A tryptophan sits on a loop of this target, and the starting antibody gathers side chains from both of its chains around it. The target is a protein from the uncultured bacterium plasmid pRGI00460, and the binder is an Fv. Nothing here is measured: every structure and effect on binding comes from a model.

Target: MDVVIRDAKTIEEFKNRRADMEQRATHYYETHRAACEDWRDGEPSRALYSWDGSFIVEYTSGRWWHYRDTSSGVEWY

Starting design: VH: EVQLQQSGPELVKPGASVKVSCKASGYSFSTSLFYWVKQSHGKSLEWIGYIIAYNGSASYNQKFKGKATLTVDKSSSTAFMHLNSLTSEDSAVYYCARTPNQPTPAEKYWGQGTSVTVSS VL: DIVLTQSPASLAVSLGQRATISCKASQSLLFFDFNLLNWYQQKPGQPPKLLIYAASNLASAIPARFSGSGSGTDFTLNIHPVQEEDAATYYCQQLRQPPYTFGGGTKLEIK

Backbone model:
Amino acid sequence: MDVVIRDAKTIEEFKNRRADMEQRATHYYETHRAACEDWRDGEPSRALYSWDGSFIVEYTSGRWWHYRDTSSGVEWY
Amino acid sequence: EVQLQQSGPELVKPGASVKVSCKASGYSFSTSLFYWVKQSHGKSLEWIGYIIAYNGSASYNQKFKGKATLTVDKSSSTAFMHLNSLTSEDSAVYYCARTPNQPTPAEKYWGQGTSVTVSS
Amino acid sequence: DIVLTQSPASLAVSLGQRATISCKASQSLLFFDFNLLNWYQQKPGQPPKLLIYAASNLASAIPARFSGSGSGTDFTLNIHPVQEEDAATYYCQQLRQPPYTFGGGTKLEIK
Repeated sequence: MDVVIRDAKTIEEFKNRRADMEQRATHYYETHRAACEDWRDGEPSRALYSWDGSFIVEYTSGRWWHYRDTSSGVEWY
Repeated sequence: EVQLQQSGPELVKPGASVKVSCKASGYSFSTSLFYWVKQSHGKSLEWIGYIIAYNGSASYNQKFKGKATLTVDKSSSTAFMHLNSLTSEDSAVYYCARTPNQPTPAEKYWGQGTSVTVSS
Repeated sequence: DIVLTQSPASLAVSLGQRATISCKASQSLLFFDFNLLNWYQQKPGQPPKLLIYAASNLASAIPARFSGSGSGTDFTLNIHPVQEEDAATYYCQQLRQPPYTFGGGTKLEIK
């Protein structure tokens, strides 16, 4: 899985942010897939933060989704 | 290019209700998040809330809870905002706006605005 | 709620000069790697138009004479060189947390 990281100042900071983003993408993937009867998008292939405060996961299908945490759980669009 | 076409101006009496529509063209409606914004004459913009076209889930600014209700109709690719119990303080231009369905940092698309005038 | 305070409320700038507009947030807008602040231009009778997203990124098809800077709570929109078509009202908006509030606006006039 590829991640997009801006403004990391050190190699250690980059590695930590990459790990955090991969874990976050995996969490959103598992949550979203679990809510679907017939998941068709495959696995996460790319992840990035969006300018609107959402997190984007692109999938091996070529589909992407925006994700946010809310008080009632994960939302996606 | 994506366009948002809003319904026309409304002139209504206090206590009435209005339903403002925002029809989207271009990309798939169901992958959009629609924002609603109020602008009273001579004042700044106020964020009302947003609705997720995918599942109809809405989130509101506390100030507008009970005043505004957001809905979507996927079959017509239209987002709606219902304003109830109108007073002169509800007179404003109302905008819908949409974030483009793209994985990169993006543009924001705005409707042309709907003027609502509440007068006795 | 996060309050955004814009200054000045209005300014008049000579053609070709620099316009500088400030937006100050009541709490930090930093979200991981970037600041969640947008700048908009609005002309009378028109919807707002996105100029700058995430504090410093130029939106699509916006001229390079517009630039944004700042971090945390203090942000600036610069227009240089100012042109006649830049006469408008400018708003900042925070996207850090709901409600996604706007600044009070800054009206730019060309002398």

Numbering is sequential along each chain. Binder residues carry VH or VL, and unprefixed residues, like that tryptophan, W51, are the target's. Each mutant is built on the running best and compared with it.

What happens with VH Y54L, VL F32M and VL A54I together?

Prediction: Affinity is about unchanged, so the starting design stays. The pose shifts, with VH L54 keeping W65 but losing W76, and VL M32 trading Y49 for R24. VL I54 grazes S50 instead of W51. Gains and losses may cancel.

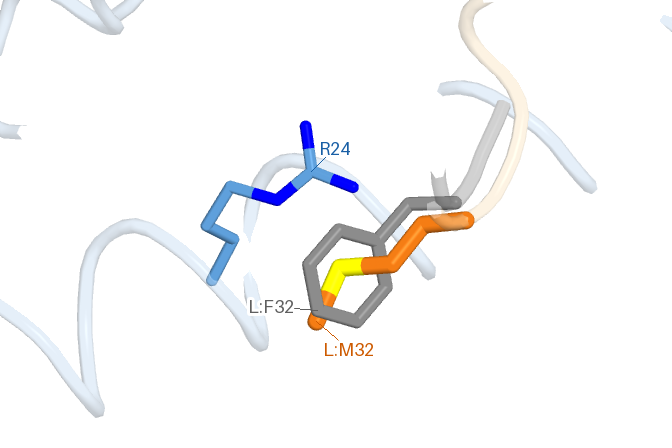
VL F32M near R24, with the old binder laid onto the new pose; in close-ups, old side chains are gray, new ones orange and target residues blue. Dashes in these pictures mark polar contacts in a single prediction; some don't hold up in repeat predictions, and the text doesn't count them.

What does VH L33F do in CDR-H1?

Prediction: The mutant is a poorer predicted binder. The leucine rests against Y77, and a rigid ring may not fit there, though the mutant's pose is too uncertain to tell.

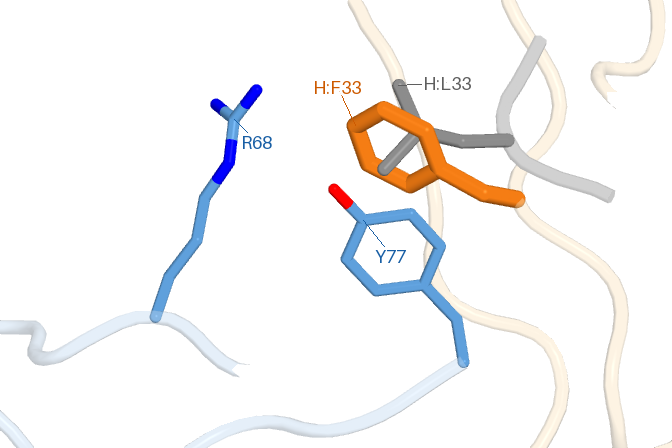
VH L33F with R68 and Y77.

How about VH Y35N, VH E107W and VL L95K?

Prediction: This set is expected to reduce affinity sharply. It replaces a hydrogen-bond partner of R68 and puts bulk and charge at positions bordering W51. No reliable pose emerges, and no single substitution can be blamed.

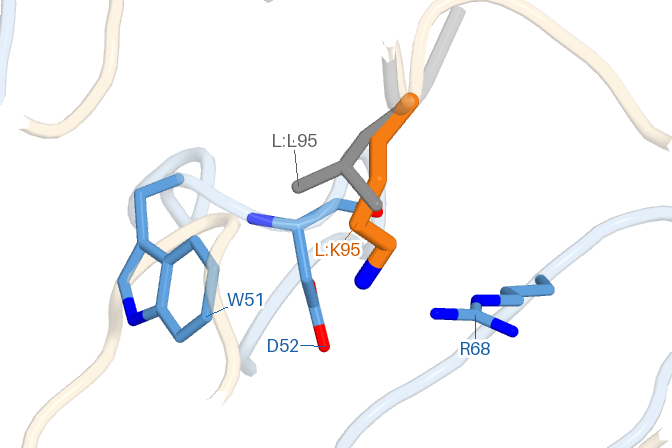
VL L95K laid onto the earlier pose, with W51, D52 and R68.

And VH E107H with VL D33E and VL Y53K?

Prediction: The result is a much poorer predicted binder. In the running best, VL D33 forms a salt bridge with R17, VL Y53 leans on W51 and VH E107 brushes it. Lengthening the acid or losing the ring could hurt, but the model cannot place this mutant with confidence.

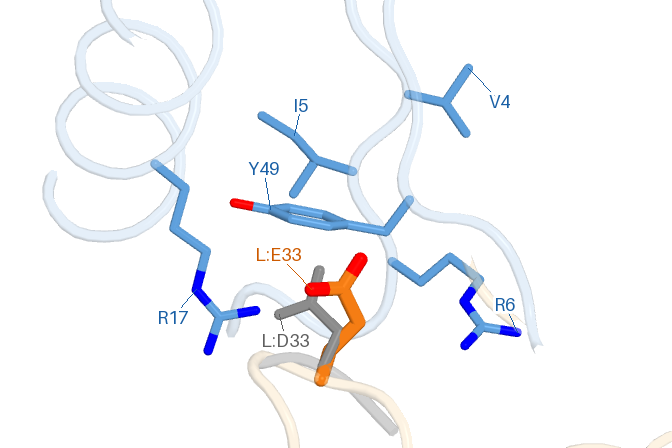
VL D33E laid onto the earlier pose, with V4, I5, R6, R17 and Y49.

What comes of VH L33I, VH A106V and VL Y100F?

Prediction: Together they are expected to reduce affinity. The VH substitutions put branching near the backbone where the originals meet Y77 and W51, while VL Y100F removes a hydroxyl near R68. Crowding is possible, but the pose is unreliable.

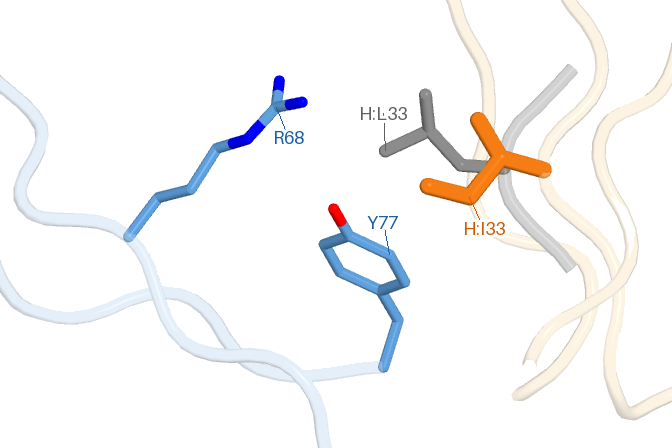
VH L33I with R68 and Y77.

What if VL Y100F is paired with VL F32V?

Prediction: Expected affinity hardly moves, and the starting design remains. VL V32 reaches Y49 as the phenylalanine does, and VL F100 still only skims R68. Neither the first ring nor the second residue's hydroxyl seems essential here.

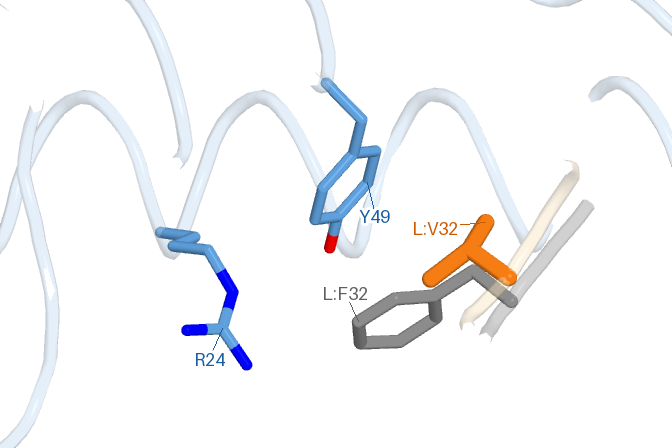
VL F32V with R24 and Y49.

What does VH N55F do in CDR-H2?

Prediction: This mutant is a better predicted binder and becomes the running best. The asparagine has no lasting contact, whereas the ring lies against E75 and W76, probably covering otherwise exposed strand surface. Nearby, VH Y50 gives up its hydrogen bond to E75 and settles against R68, and VH T31 takes over W65 from VH Y54.

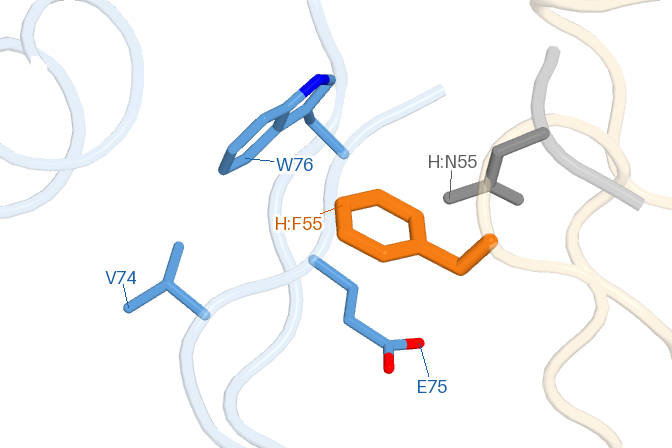
VH N55F with V74, E75 and W76.

How does VL F32K fare in CDR-L1?

Prediction: It is an equivalent predicted binder and is not kept. The lysine loses the ring's contact with R17 but holds Y49, presumably through its hydrocarbon stem.

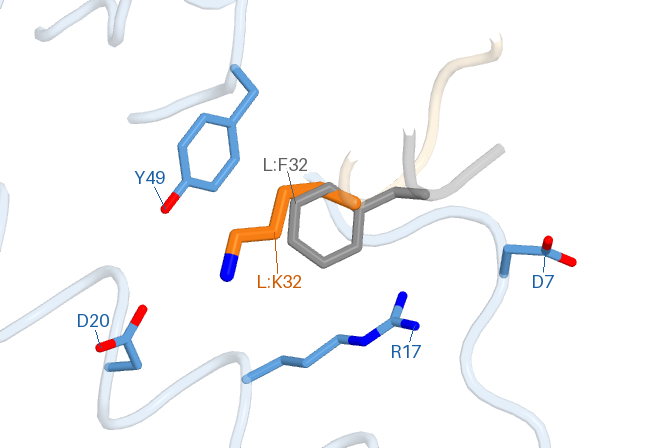
VL F32K with D7, R17, D20 and Y49.

What about VL L95H in CDR-L3?

Prediction: Modelled affinity stays level, and the leucine is retained. It now sits against D52, which histidine only just reaches, suggesting that this contact contributes little.

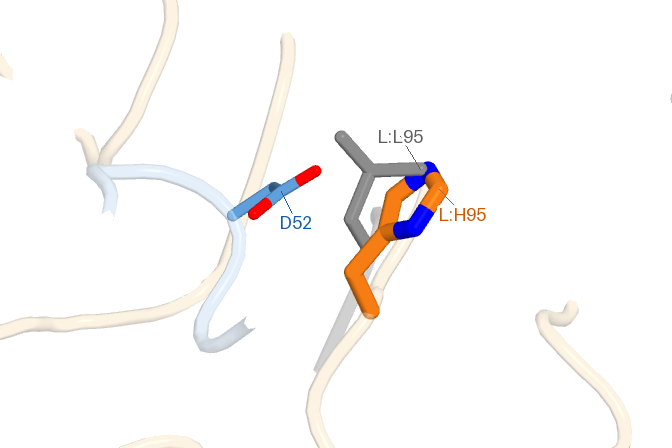
VL L95H with D52.

What follows from VL F34N and VL P98R?

Prediction: The pair is expected to enhance affinity, and both enter the running best. VL F34 lies among R6, Y49, S50 and W51; the asparagine instead hydrogen-bonds to R6 and the backbone of Y49. Next door, VL D33 gains hydrogen bonds to R6 and the backbone of D7. VL position 98 has no regular target contact before or after, so this polar network is the likelier cause, though neither substitution is tested alone.

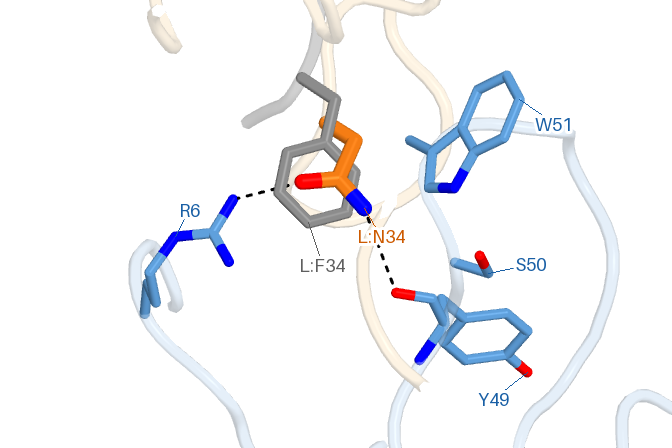
VL F34N with R6, Y49, S50 and W51.

What is the effect of VL Y100E?

Prediction: It makes a far poorer predicted binder. The tyrosine now hydrogen-bonds to R68, but glutamate holds no target contact despite its complementary charge, and VL N34 loses its hydrogen bonds too. Since phenylalanine is tolerated in an earlier background, the ring may be what matters, or an acid may be unwelcome near D52.

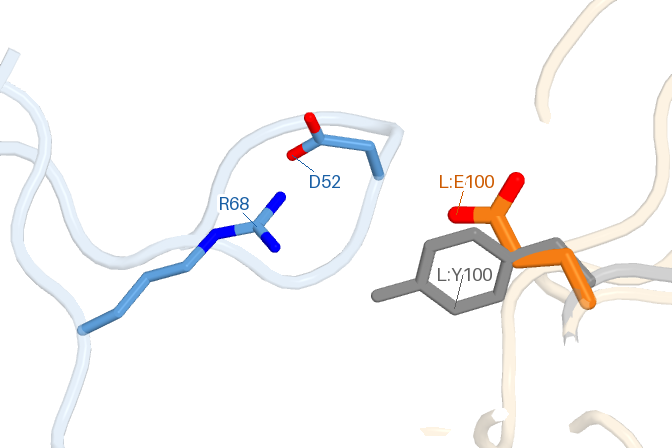
VL Y100E with D52 and R68.

How do VL F32I and VL N34Y fare together?

Prediction: They are expected to reduce affinity. VL I32 keeps Y49, while VL Y34 merely presses against R6 and Y49 where asparagine forms hydrogen bonds. The VL D33 backbone also lets go of R6. Given the earlier tolerance at VL position 32, the returning ring is the stronger suspect.

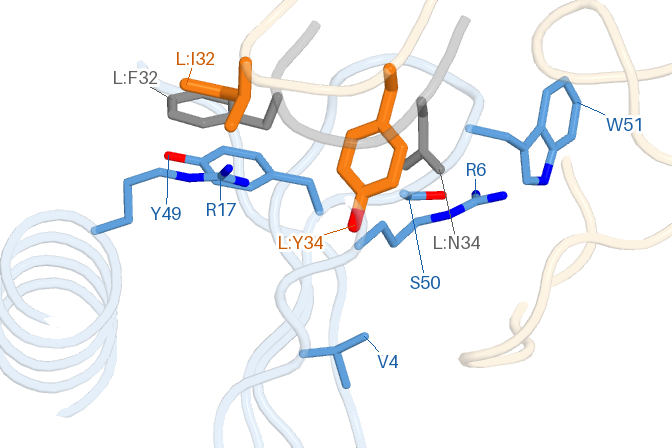
VL N34Y and VL F32I with V4, R6, R17, Y49, S50 and W51.

What about VH T31Y with VL D33I?

Prediction: Expected affinity is greatly reduced. VH Y31 keeps W65 and adds R63. VL I33 still touches R17 but cannot form the aspartate's salt bridge, and the hydrogen bonds from both VL positions 33 and 34 vanish. That collapse plausibly explains the drop, although the substitutions are not separated.

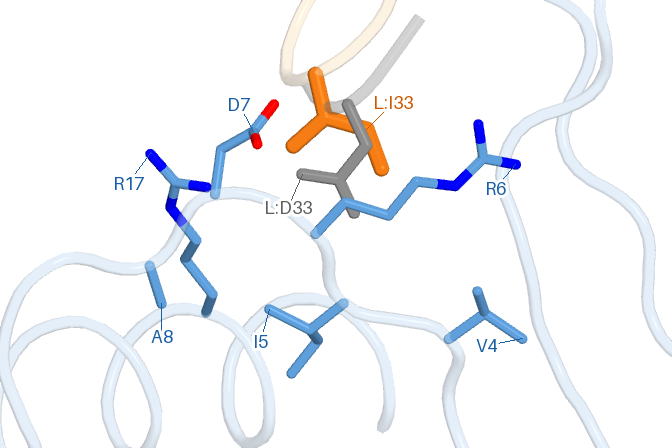
VL D33I with V4, I5, R6, D7, A8 and R17.

What do VH P103I and VH P105T do in CDR-H3?

Prediction: The mutant is a poorer predicted binder. The prolines sit against W64 and W51 respectively, and their replacements make only glancing contact. Proline stacks well on aromatic rings and stiffens loops, so both effects may be lost.

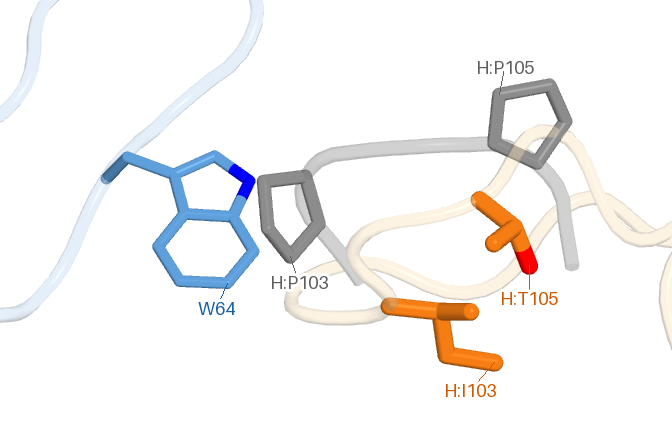
VH P103I and VH P105T near W64, with the old binder laid onto the new pose.

And VH L33I combined with VH F55I?

Prediction: A large reduction in affinity is expected. VH I33 still meets Y77, but VH I55 leaves E75 and hardly reaches W76, and VH S57 loses its hydrogen bond to E75. A flat ring seems to suit this surface, though VH L33I, also present in an earlier poorer mutant, may share the blame.

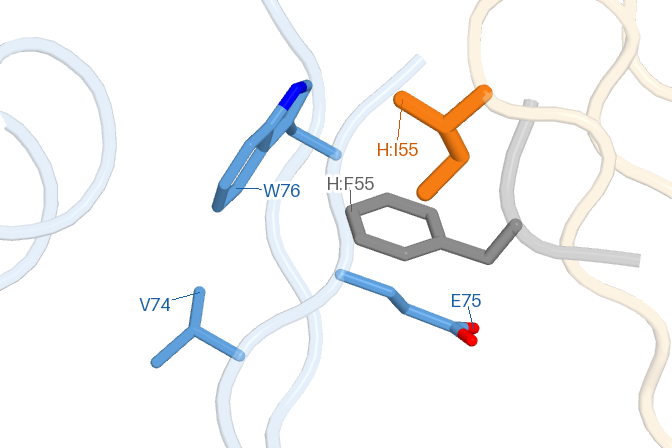
VH F55I with V74, E75 and W76.

What happens with VH Q102N, VH P105S and VL F31T?

Prediction: This is a much poorer predicted binder. It shortens a side chain that brushes H66, removes the proline on W51 and takes a ring away from Y49 and G53. Lost packing is plausible, but there is no dependable pose to check.

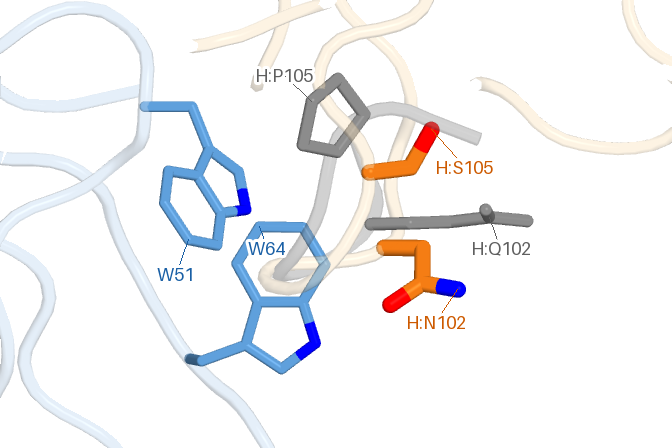
VH Q102N and VH P105S with W51 and W64.

How about VH N101T, VH T104P and VH K108I?

Prediction: The trio is expected to enhance affinity and joins the running best. VH T101 nestles against R63 and Y77, where asparagine only grazes R63. VH position 104 goes from brushing W51 to resting on W64, and VH I108 meets W51, which the lysine no longer holds. More nonpolar contact with aromatic rings probably helps, but the credit cannot be divided.

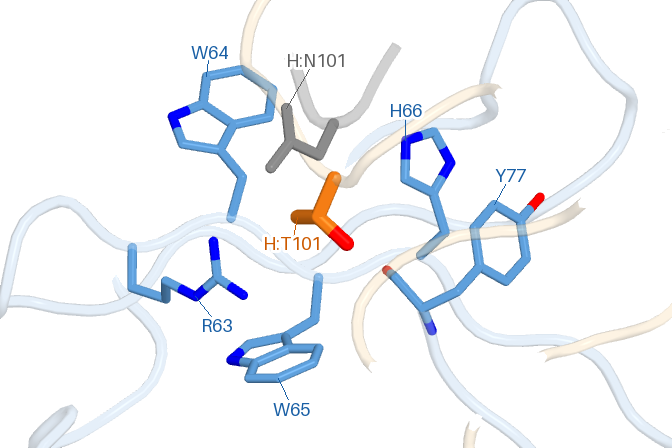
VH N101T with R63, W64, W65, H66 and Y77.

That mutant is the best overall, carrying VH N55F, N101T, T104P and K108I with VL F34N and P98R. It is a far better predicted binder than the starting design, and its modelled interface is moderately confident.

Final design: VH: EVQLQQSGPELVKPGASVKVSCKASGYSFSTSLFYWVKQSHGKSLEWIGYIIAYFGSASYNQKFKGKATLTVDKSSSTAFMHLNSLTSEDSAVYYCARTPTQPPPAEIYWGQGTSVTVSS VL: DIVLTQSPASLAVSLGQRATISCKASQSLLFFDNNLLNWYQQKPGQPPKLLIYAASNLASAIPARFSGSGSGTDFTLNIHPVQEEDAATYYCQQLRQRPYTFGGGTKLEIK

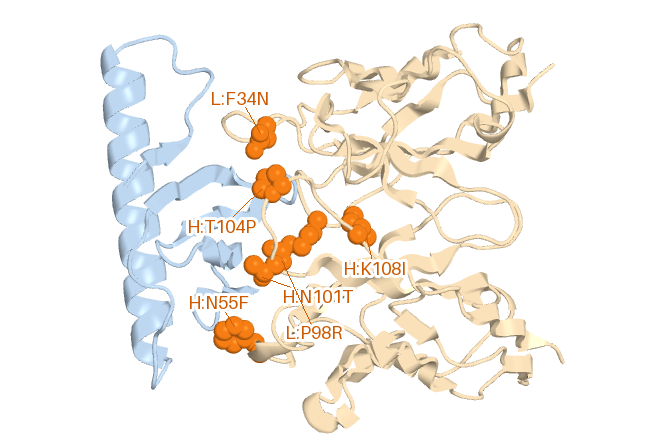
The final complex, with the target pale blue, the binder pale orange and side chains that differ from the start as orange spheres.

The predictions favor nonpolar cover for this target's aromatic residues. That means a ring at VH 55 against E75 and W76, leucine at VH 33 and threonine at VH 101 against Y77, and prolines at VH 103 and 104 against W64. Around W51, the best design places VH A106, VH I108 and VL Y53, and it retains VH P105 nearby and VL F31 on Y49.

Around R6, D7 and R17, the predictions favor short polar side chains: aspartate at VL 33 and asparagine at VL 34. VL 100 appears to want an aromatic ring, while VL 32 accepts varied chemistry. They argue against phenylalanine at VH 33 and glutamate at VL 100 and, on the weaker evidence of combined substitutions, against removing the CDR-H3 prolines or trading the polar CDR-L1 network for hydrophobic bulk.